Minibinder design against a Streptomyces LuxR family regulator

The target is a LuxR family transcriptional regulator from an unclassified Streptomyces.

Target sequence: MRREPSASTSGRLRGPLGIHDLTPRERQVLLLLGQAATNREISHSLGIAERTVKSHLTSVMGKLDVTTRTEAAIFSYVHHAALVHEEPDAAAS

Starting binder: QKEELAKQAIKIILVQLKEEDDEDEEIKALISALRLIEEQFRENGLDEVFEKVKKEILERLKKKKQ

Here is the predicted structure of the unmutated complex.
């Protein structure tokens, strides 16, 4: 397999925009982090153990290439806030 | 709108810093988070929001640390 997407999608697997490469569960954890959720709150919201939340968090941090949960949370929030806020000089809007 | 964005970012930072596994990680997490917010907010035209976040985070941490 030539994996054309992997060669042309290197930006999707790097840095903050790597959130598109997260599993569905990892994305749910990341989104809740960006809403100021604690591990306990994430555990309750998703119906999973806190240790499972920590495991997902470790994977998320690795995929986003950050070293702290706080960085991951900020990436989640900034990315979401920027899209919701609509930059004036965005493509069409 | 920008005031609310800044307030939410501040809340996220303060909550997640307390959730870091290690007390030593709190300082490193703060520095890294502010650097990241600066870069991300600048790329999205939110420089003014970043300055508000930085200022308020530092003020609140001074109150908590002392």
């Amino acid at each position: 397999m030539r994996r054309e997407p992997s060669a042309s999608t290197s930006g999707r697997l790097r840095g903050p925009l790597g959130i598109h490469d997260l599993t569905p569960r990892e994305r749910q954890v990341l989104l809740l982090l960006g809403q100021a959720a604690t591990n306990r709150e994430i555990s309750h919201s998703l119906g999973i153990a806190e240790r499972t939340v920590k495991s997902h968090l470790t994977s998320v941090m690795g995929k986003l290439d950050v070293t702290t949960r706080t960085e991951a949370a900020i990436f989640s929030y900034v990315h979401h806030a920027a899209l919701v806020h609509e930059e004036p000089d965005a493509a069409a809007s | 709108q920008k005031e609310e964005l800044a307030k939410q970012a501040i809340k996220i930072i303060l909550v997640q810093l307390k959730e870091e596994d290690d007390e030593d990680e709190e300082i490193k997490a703060l520095i890294s988070a502010l650097r990241l917010i600066e870069e991300q907010f600048r790329e999205n035209g939110l420089d003014e929001v970043f300055e508000k976040v930085k200022k308020e985070i530092l003020e609140r941490l001074k109150k908590k640390k002392q």

All structures and binding effects described here are computed predictions, not experimental measurements.

The first candidate changes the binder's Q to E at position 8, I to A at position 37 and L to I at position 46. It is predicted to bind about as well as the starting design, which is kept. In the first helix, E8 lies against the target's Y77 as the glutamine did. In the second, A37 only grazes the target's I74, which the isoleucine covered, and loop position 46 stays off the interface. The binder's I12 also loses I74, while its N44 picks up the target's V78, a possible compensation.

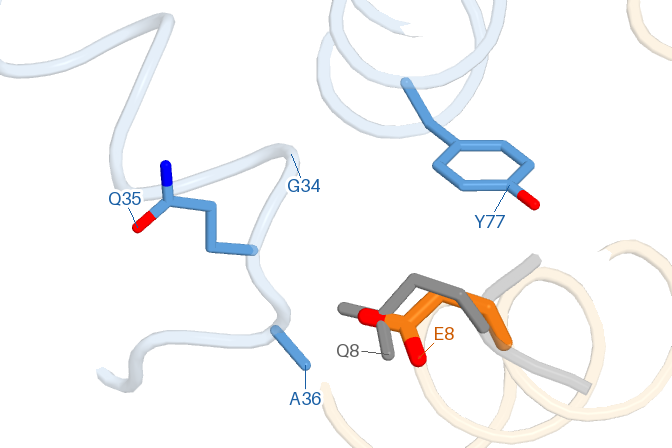
Q to E at position 8 near the target's G34, A36 and Y77, with the old side chain gray, the new one orange and target residues blue. Each close-up shows one of several predicted models, with close polar atoms joined by dashes; the discussion ignores those that don't recur across predictions.

Next come I to E at position 13 and E to D at position 20. In the model, this variant may well bind as tightly as the starting design, which stays. The binder's I13 had touched the target's I74, and its loop residue E20 had hydrogen bonded to the backbone of the target's R69 and T70 and to the T70 side chain. Neither replacement keeps a steady contact. The binder adopts a different pose, so the tie says little about whether the original pose tolerates these mutations.

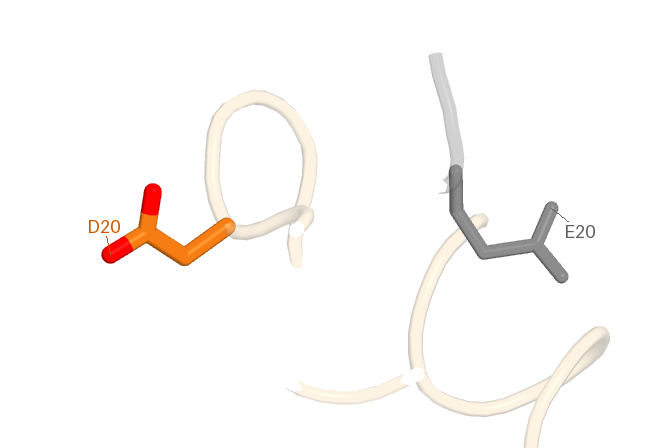
E to D at position 20, with the old binder laid onto the new pose and no target residue close enough to draw.

The next candidate has L to F at position 5. The predicted verdict is neutral, and it is not kept. Near the start of the first helix, L5 made a backbone hydrogen bond to the target's Y77, whereas F5 rests against Y77 and V78. The added nonpolar contact may be offset by the loss of that bond, of the binder's A9 contact with Y77, and of its Q16 backbone bond to the target's T70.

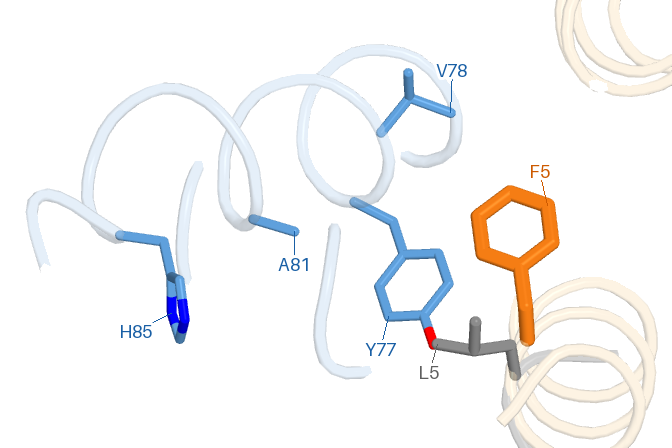
L to F at position 5 beside the target's Y77, V78, A81 and H85.

For the binder carrying S to A at position 32, L to H at position 36 and F to T at position 41, predicted association is disfavored relative to the starting design. All three lie in the second helix. A32 still meets the target's E71, but H36 trades E71 and F75 for I74, and T41 loses the phenylalanine's contact with V78. The pose shifts, and the binder's I12 and I37 leave I74. Putting polar residues against a hydrophobic patch plausibly causes the loss, though no mutation is tested alone.

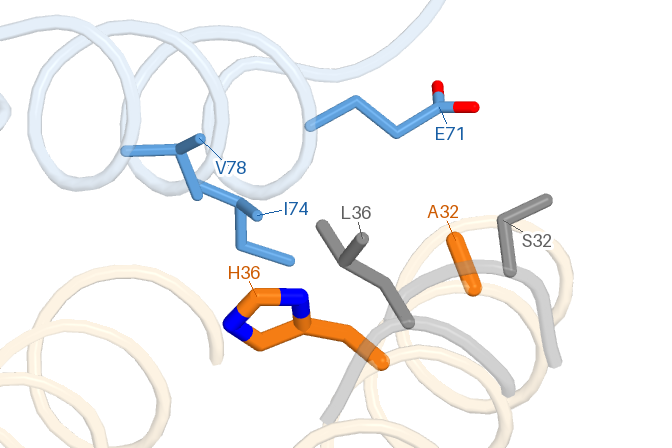
L to H at position 36 and S to A at position 32 near the target's E71, I74 and V78, with the old binder laid onto the new pose.

With E to A at position 19, predicted affinity falls below that of the starting design. At the end of the first helix, E19 lay along the target's T38 and R69, and alanine is too short to reach them. The pose shifts, and the binder's L5 and A9 lose the target's Y77 at the far end of the helix. A long side chain here seems to help hold this pose.

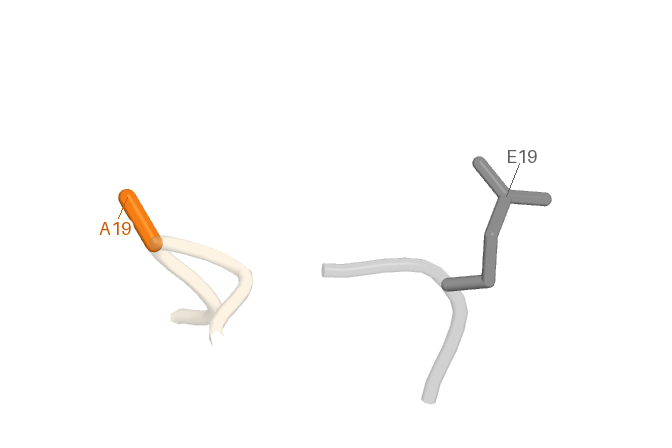
E to A at position 19, with the old binder laid onto the new pose and no target residue close enough to draw.

Another candidate combines L to F at position 5, I to M at position 12 and E to D at position 20. The model suggests it binds worse than the starting design. F5 was neutral alone, and M12 keeps the isoleucine's contacts with the target's G34, A36, A73, I74 and Y77. D20, one carbon shorter than glutamate, still touches the target's R69 but makes none of the hydrogen bonds. That makes position 20 the likeliest cause, without clearing position 12.

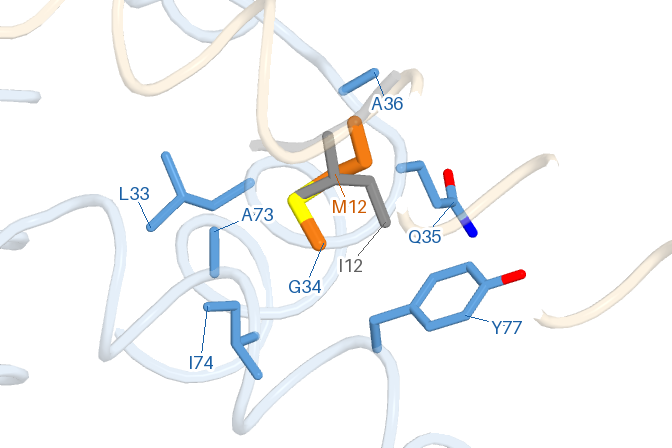
I to M at position 12 among the target's G34, A36, A73, I74 and Y77.

The variant with L to M at position 5, Q to L at position 40 and E to N at position 43 is expected to bind about as tightly as the starting design, and is not kept. M5 only brushes the target's Y77, without the backbone hydrogen bond. L40 takes over the glutamine's contact with the target's V78, and position 43 remains free. A more hydrophobic partner for V78 brings no net benefit in this combination.

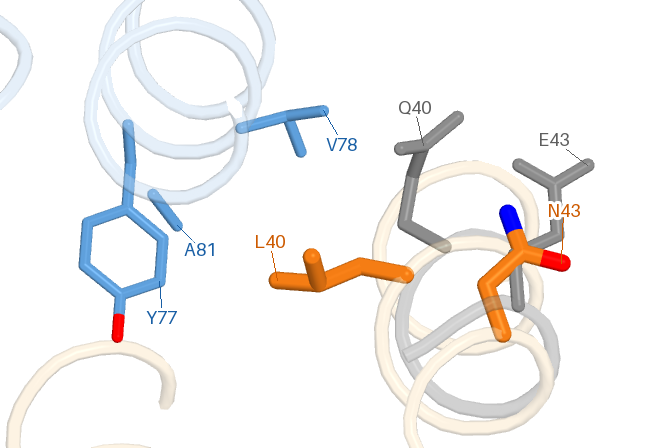
Q to L at position 40 and E to N at position 43 near the target's Y77, V78 and A81, with the old binder laid onto the new pose.

E to S at position 19 is then paired with N to Y at position 44. The predicted verdict is a large loss. The model cannot place this binder with confidence, so there are no new contacts to read. Serine is probably too short for the target's T38 and R69, and tyrosine adds bulk at a second-helix position that had no steady contact. Their effects cannot be separated.

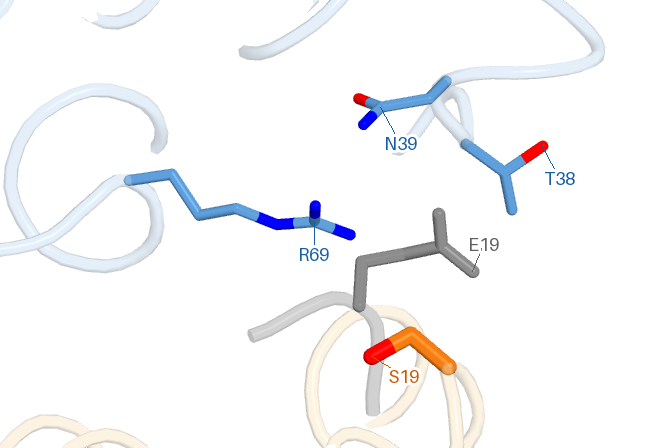
E to S at position 19 beside the target's T38, N39 and R69.

With L to Q at position 36 and I to N at position 37, association is computed to be strongly disfavored relative to the starting design. Again no reliable pose emerges. The original residues covered the target's E71, I74 and F75. Amides are costly to bury without hydrogen-bond partners, so the pair probably spoils the hydrophobic face of the second helix.

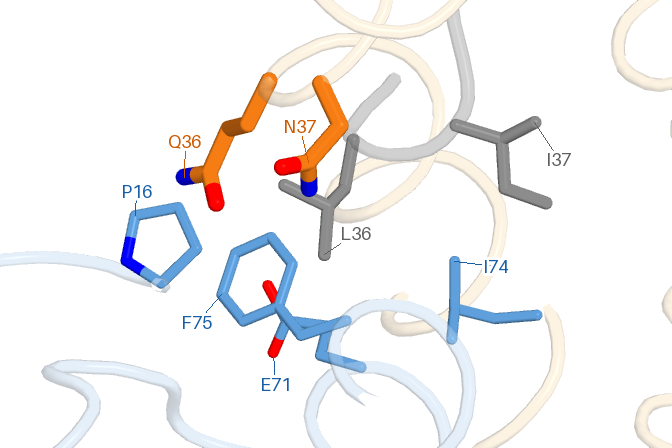
L to Q at position 36 and I to N at position 37 near the target's E71, I74 and F75, with the variant laid onto the earlier design's pose.

The next candidate has K to E at position 2, E to Q at position 19 and A to G at position 29. Predicted affinity improves, and it becomes the best design so far, with all three mutations carried forward. Position 2 stays off the interface. Q19 keeps the glutamate's length and its contacts with the target's T38 and R69, and adds a hydrogen bond to the backbone of N39. G29 only skims the target's T68, where alanine rested, while the binder's A33 gains the target's I74. Glycine may let the second helix settle closer, but the credit belongs to the set.

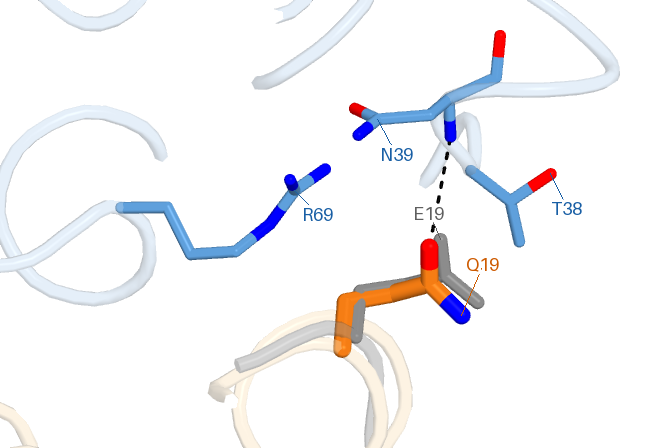
E to Q at position 19 beside the target's T38, N39 and R69.

Added to that design, Q to R at position 8 and E to M at position 25 probably give better binding in the model, and both are carried forward. R8 lies against the target's Y77 as glutamine did, and M25, like the glutamate, only grazes the target's T67 and T68. The binder's L36 gains the target's V78, while its Q19 loses the bond to N39. Arginine can interact favorably with an aromatic ring, but these small contact changes do not clearly explain the gain.

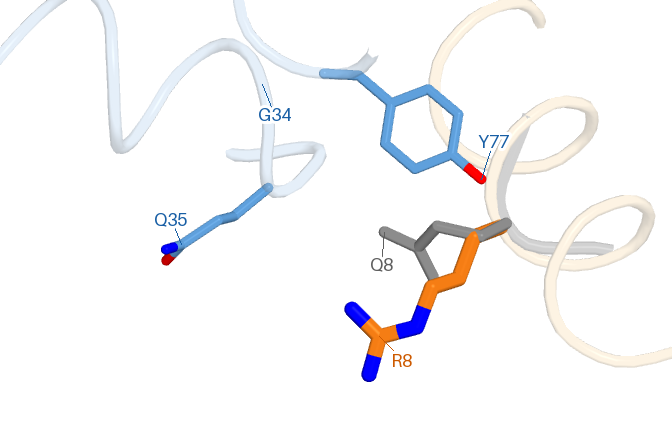
Q to R at position 8 near the target's G34, Q35 and Y77.

The variant with Q to S at position 19 and A to T at position 33 may well match the best design so far in predicted binding, and is not kept. S19 loses the target's T38 and R69, T33 loses I74, and the pose is different. As with alanine, a short residue at 19 accompanies a departure from the pose, although here the new arrangement fares about as well.

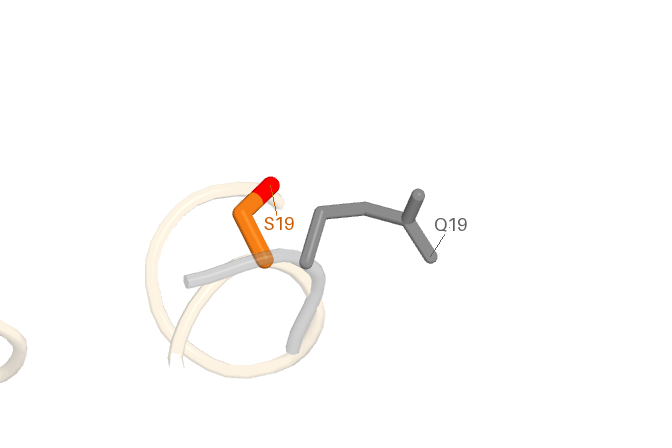
Q to S at position 19, with the old binder laid onto the new pose and no target residue close enough to draw.

E to R at position 43 follows. Its predicted effect is neutral, so the glutamate stays. Neither residue steadily contacts the target, which probably explains why reversing the charge matters so little. Elsewhere the binder's A9 regains the target's Y77 and its S32 hydrogen bonds to the target's E71, without a net gain.

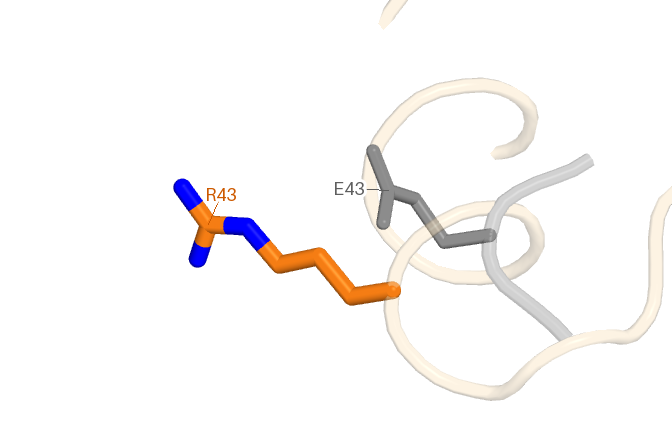
E to R at position 43, with no target residue close enough to draw.

For the binder carrying L to Y at position 5, I to L at position 12 and E to A at position 20, predicted association is far weaker than for the best design so far. Y5 keeps the backbone bond to the target's Y77, and L12 keeps the isoleucine's partners. A20, however, cannot make the glutamate's hydrogen bonds and hardly reaches the target's R69. The binder's Q16 also loses its bonds to the backbone of the target's L33 and A37. The collapse of this polar network is the most plausible cause.

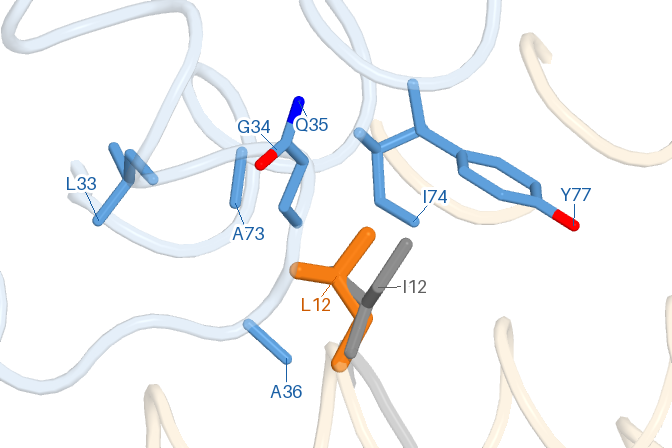
I to L at position 12 among the target's G34, A36, A73, I74 and Y77.

With Q to M at position 19, L to M at position 36 and Q to I at position 40, predicted affinity is retained, and the best design so far stands. M19 keeps the target's T38 and R69 and also reaches N39, suggesting that length matters more than charge here. M36 holds the target's I74 and F75 while exchanging V78 for E71, and I40 stays on V78. These nonpolar replacements preserve most of the coverage.

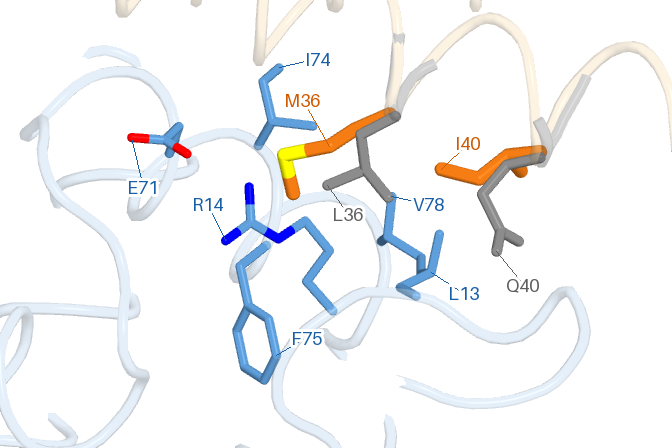
L to M at position 36 and Q to I at position 40 near the target's E71, I74, F75 and V78, with the old binder laid onto the new pose.

The next candidate has A to Y at position 33 and I to F at position 37. The model suggests it binds far worse than the best design so far, and gives it no dependable pose. Both original residues sat against the target's I74, one helical turn apart. Two aromatic rings probably crowd that spot, though either might be responsible.

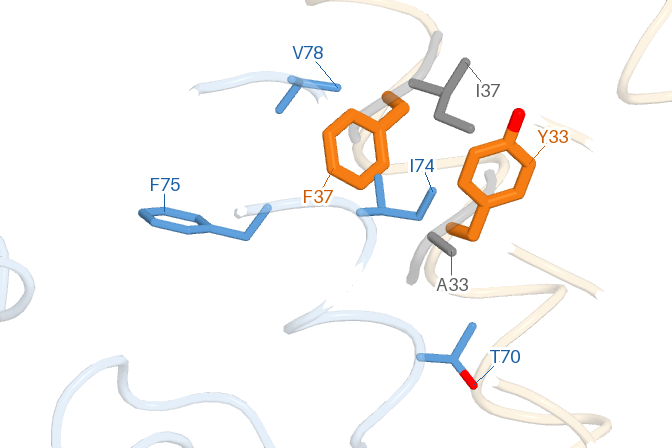
A to Y at position 33 and I to F at position 37 near the target's T70, I74, F75 and V78, with the variant laid onto the earlier design's pose.

Taken alone, I to L at position 37 is predicted to bind more tightly than the best design so far, and it is carried forward. Leucine keeps the target's I74 and also reaches Y77. The binder's I13 and A33 gain the target's T70 and its S32 bonds to E71, although its L36 lets go of V78. Leucine has the same volume as isoleucine but branches farther from the backbone, so shape probably accounts for the better fit.

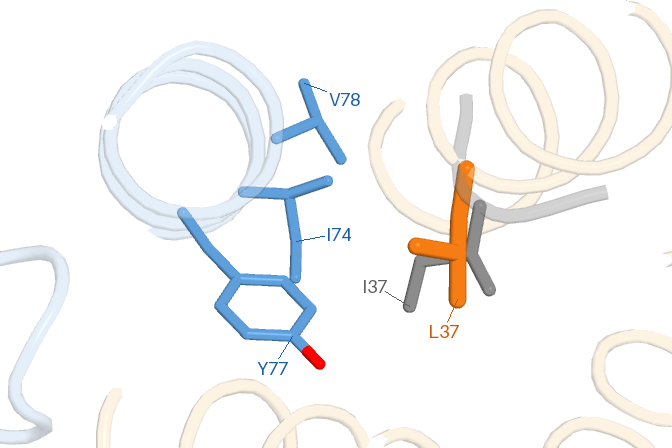
I to L at position 37 beside the target's I74, Y77 and V78.

E to D at position 20 is then combined with K to N at position 28 and S to N at position 32. The predicted verdict is a loss. N32 preserves the hydrogen bond to the target's E71, and N28 gives up only a faint contact with T68. D20 still touches the target's R69 but loses T68 and the hydrogen bonds to R69 and T70. Aspartate again appears too short for this pose.

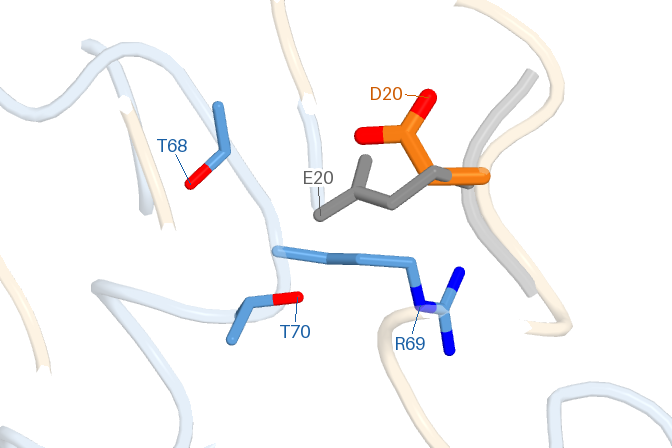
E to D at position 20 beside the target's T68, R69 and T70.

With I to V at position 12 and E to R at position 20, association is computed to be strongly disfavored relative to the best design so far. The smaller V12 no longer reaches the target's Y77, and the binder's R8 loses it too. R20 makes no steady contact. Arginine cannot accept the hydrogen bonds that glutamate did, and may be repelled by the target's R69. Both mutations could contribute.

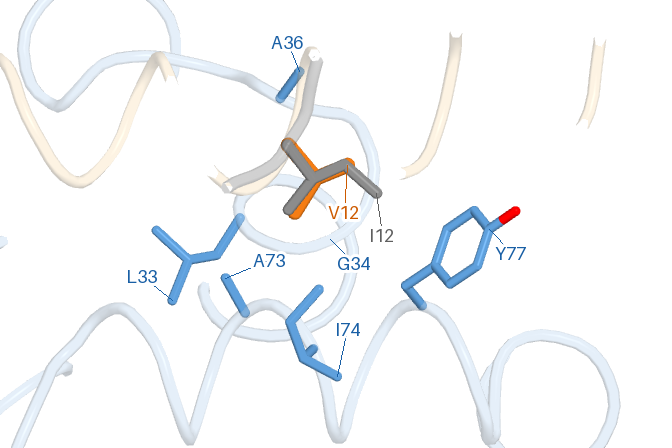
I to V at position 12 among the target's G34, A36, A73, I74 and Y77.

The best design overall carries K to E at position 2, Q to R at position 8, E to Q at position 19, E to M at position 25, A to G at position 29 and I to L at position 37. It is predicted to bind far better than the starting design, with a confidently modelled interface.

Final binder: QEEELAKRAIKIILVQLKQEDDEDMEIKGLISALRLLEEQFRENGLDEVFEKVKKEILERLKKKKQ

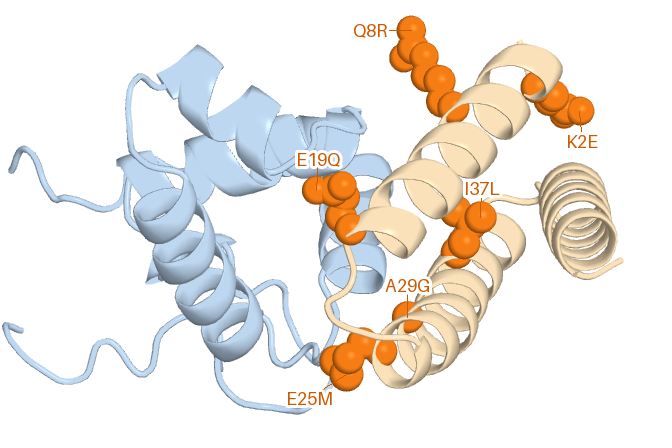
The whole final complex, with the target pale blue, the binder pale orange and the side chains that differ from the start as orange spheres.

The predictions favor a binder that pairs a polar anchor with a closely fitted hydrophobic face. The anchor is the binder's E20, hydrogen bonded at the target's R69 and T70, together with its Q16, bonded to R69 and the backbone of the target's L33 and A37. Position 20 is never changed alone, but every replacement comes with a predicted loss or a different pose. Position 19 suits a long side chain, such as glutamine or methionine, along the target's T38 and R69.

On the hydrophobic face, the models favor keeping the binder's I12 among the target's G34, A36, A73, I74 and Y77, although its alternatives appear only alongside changes at position 20. Around the target's I74, they favor a small residue at binder position 33, leucine or methionine at 36, and leucine at 37, the only gain traced to a single mutation. The binder's R8 and S32 serve the edges at the target's Y77 and E71, while positions 5, 40 and 43 look tolerant. The changes to avoid, on these predictions, are replacing E20, shortening position 19, making 36 and 37 polar together, and placing aromatic rings at both 33 and 37.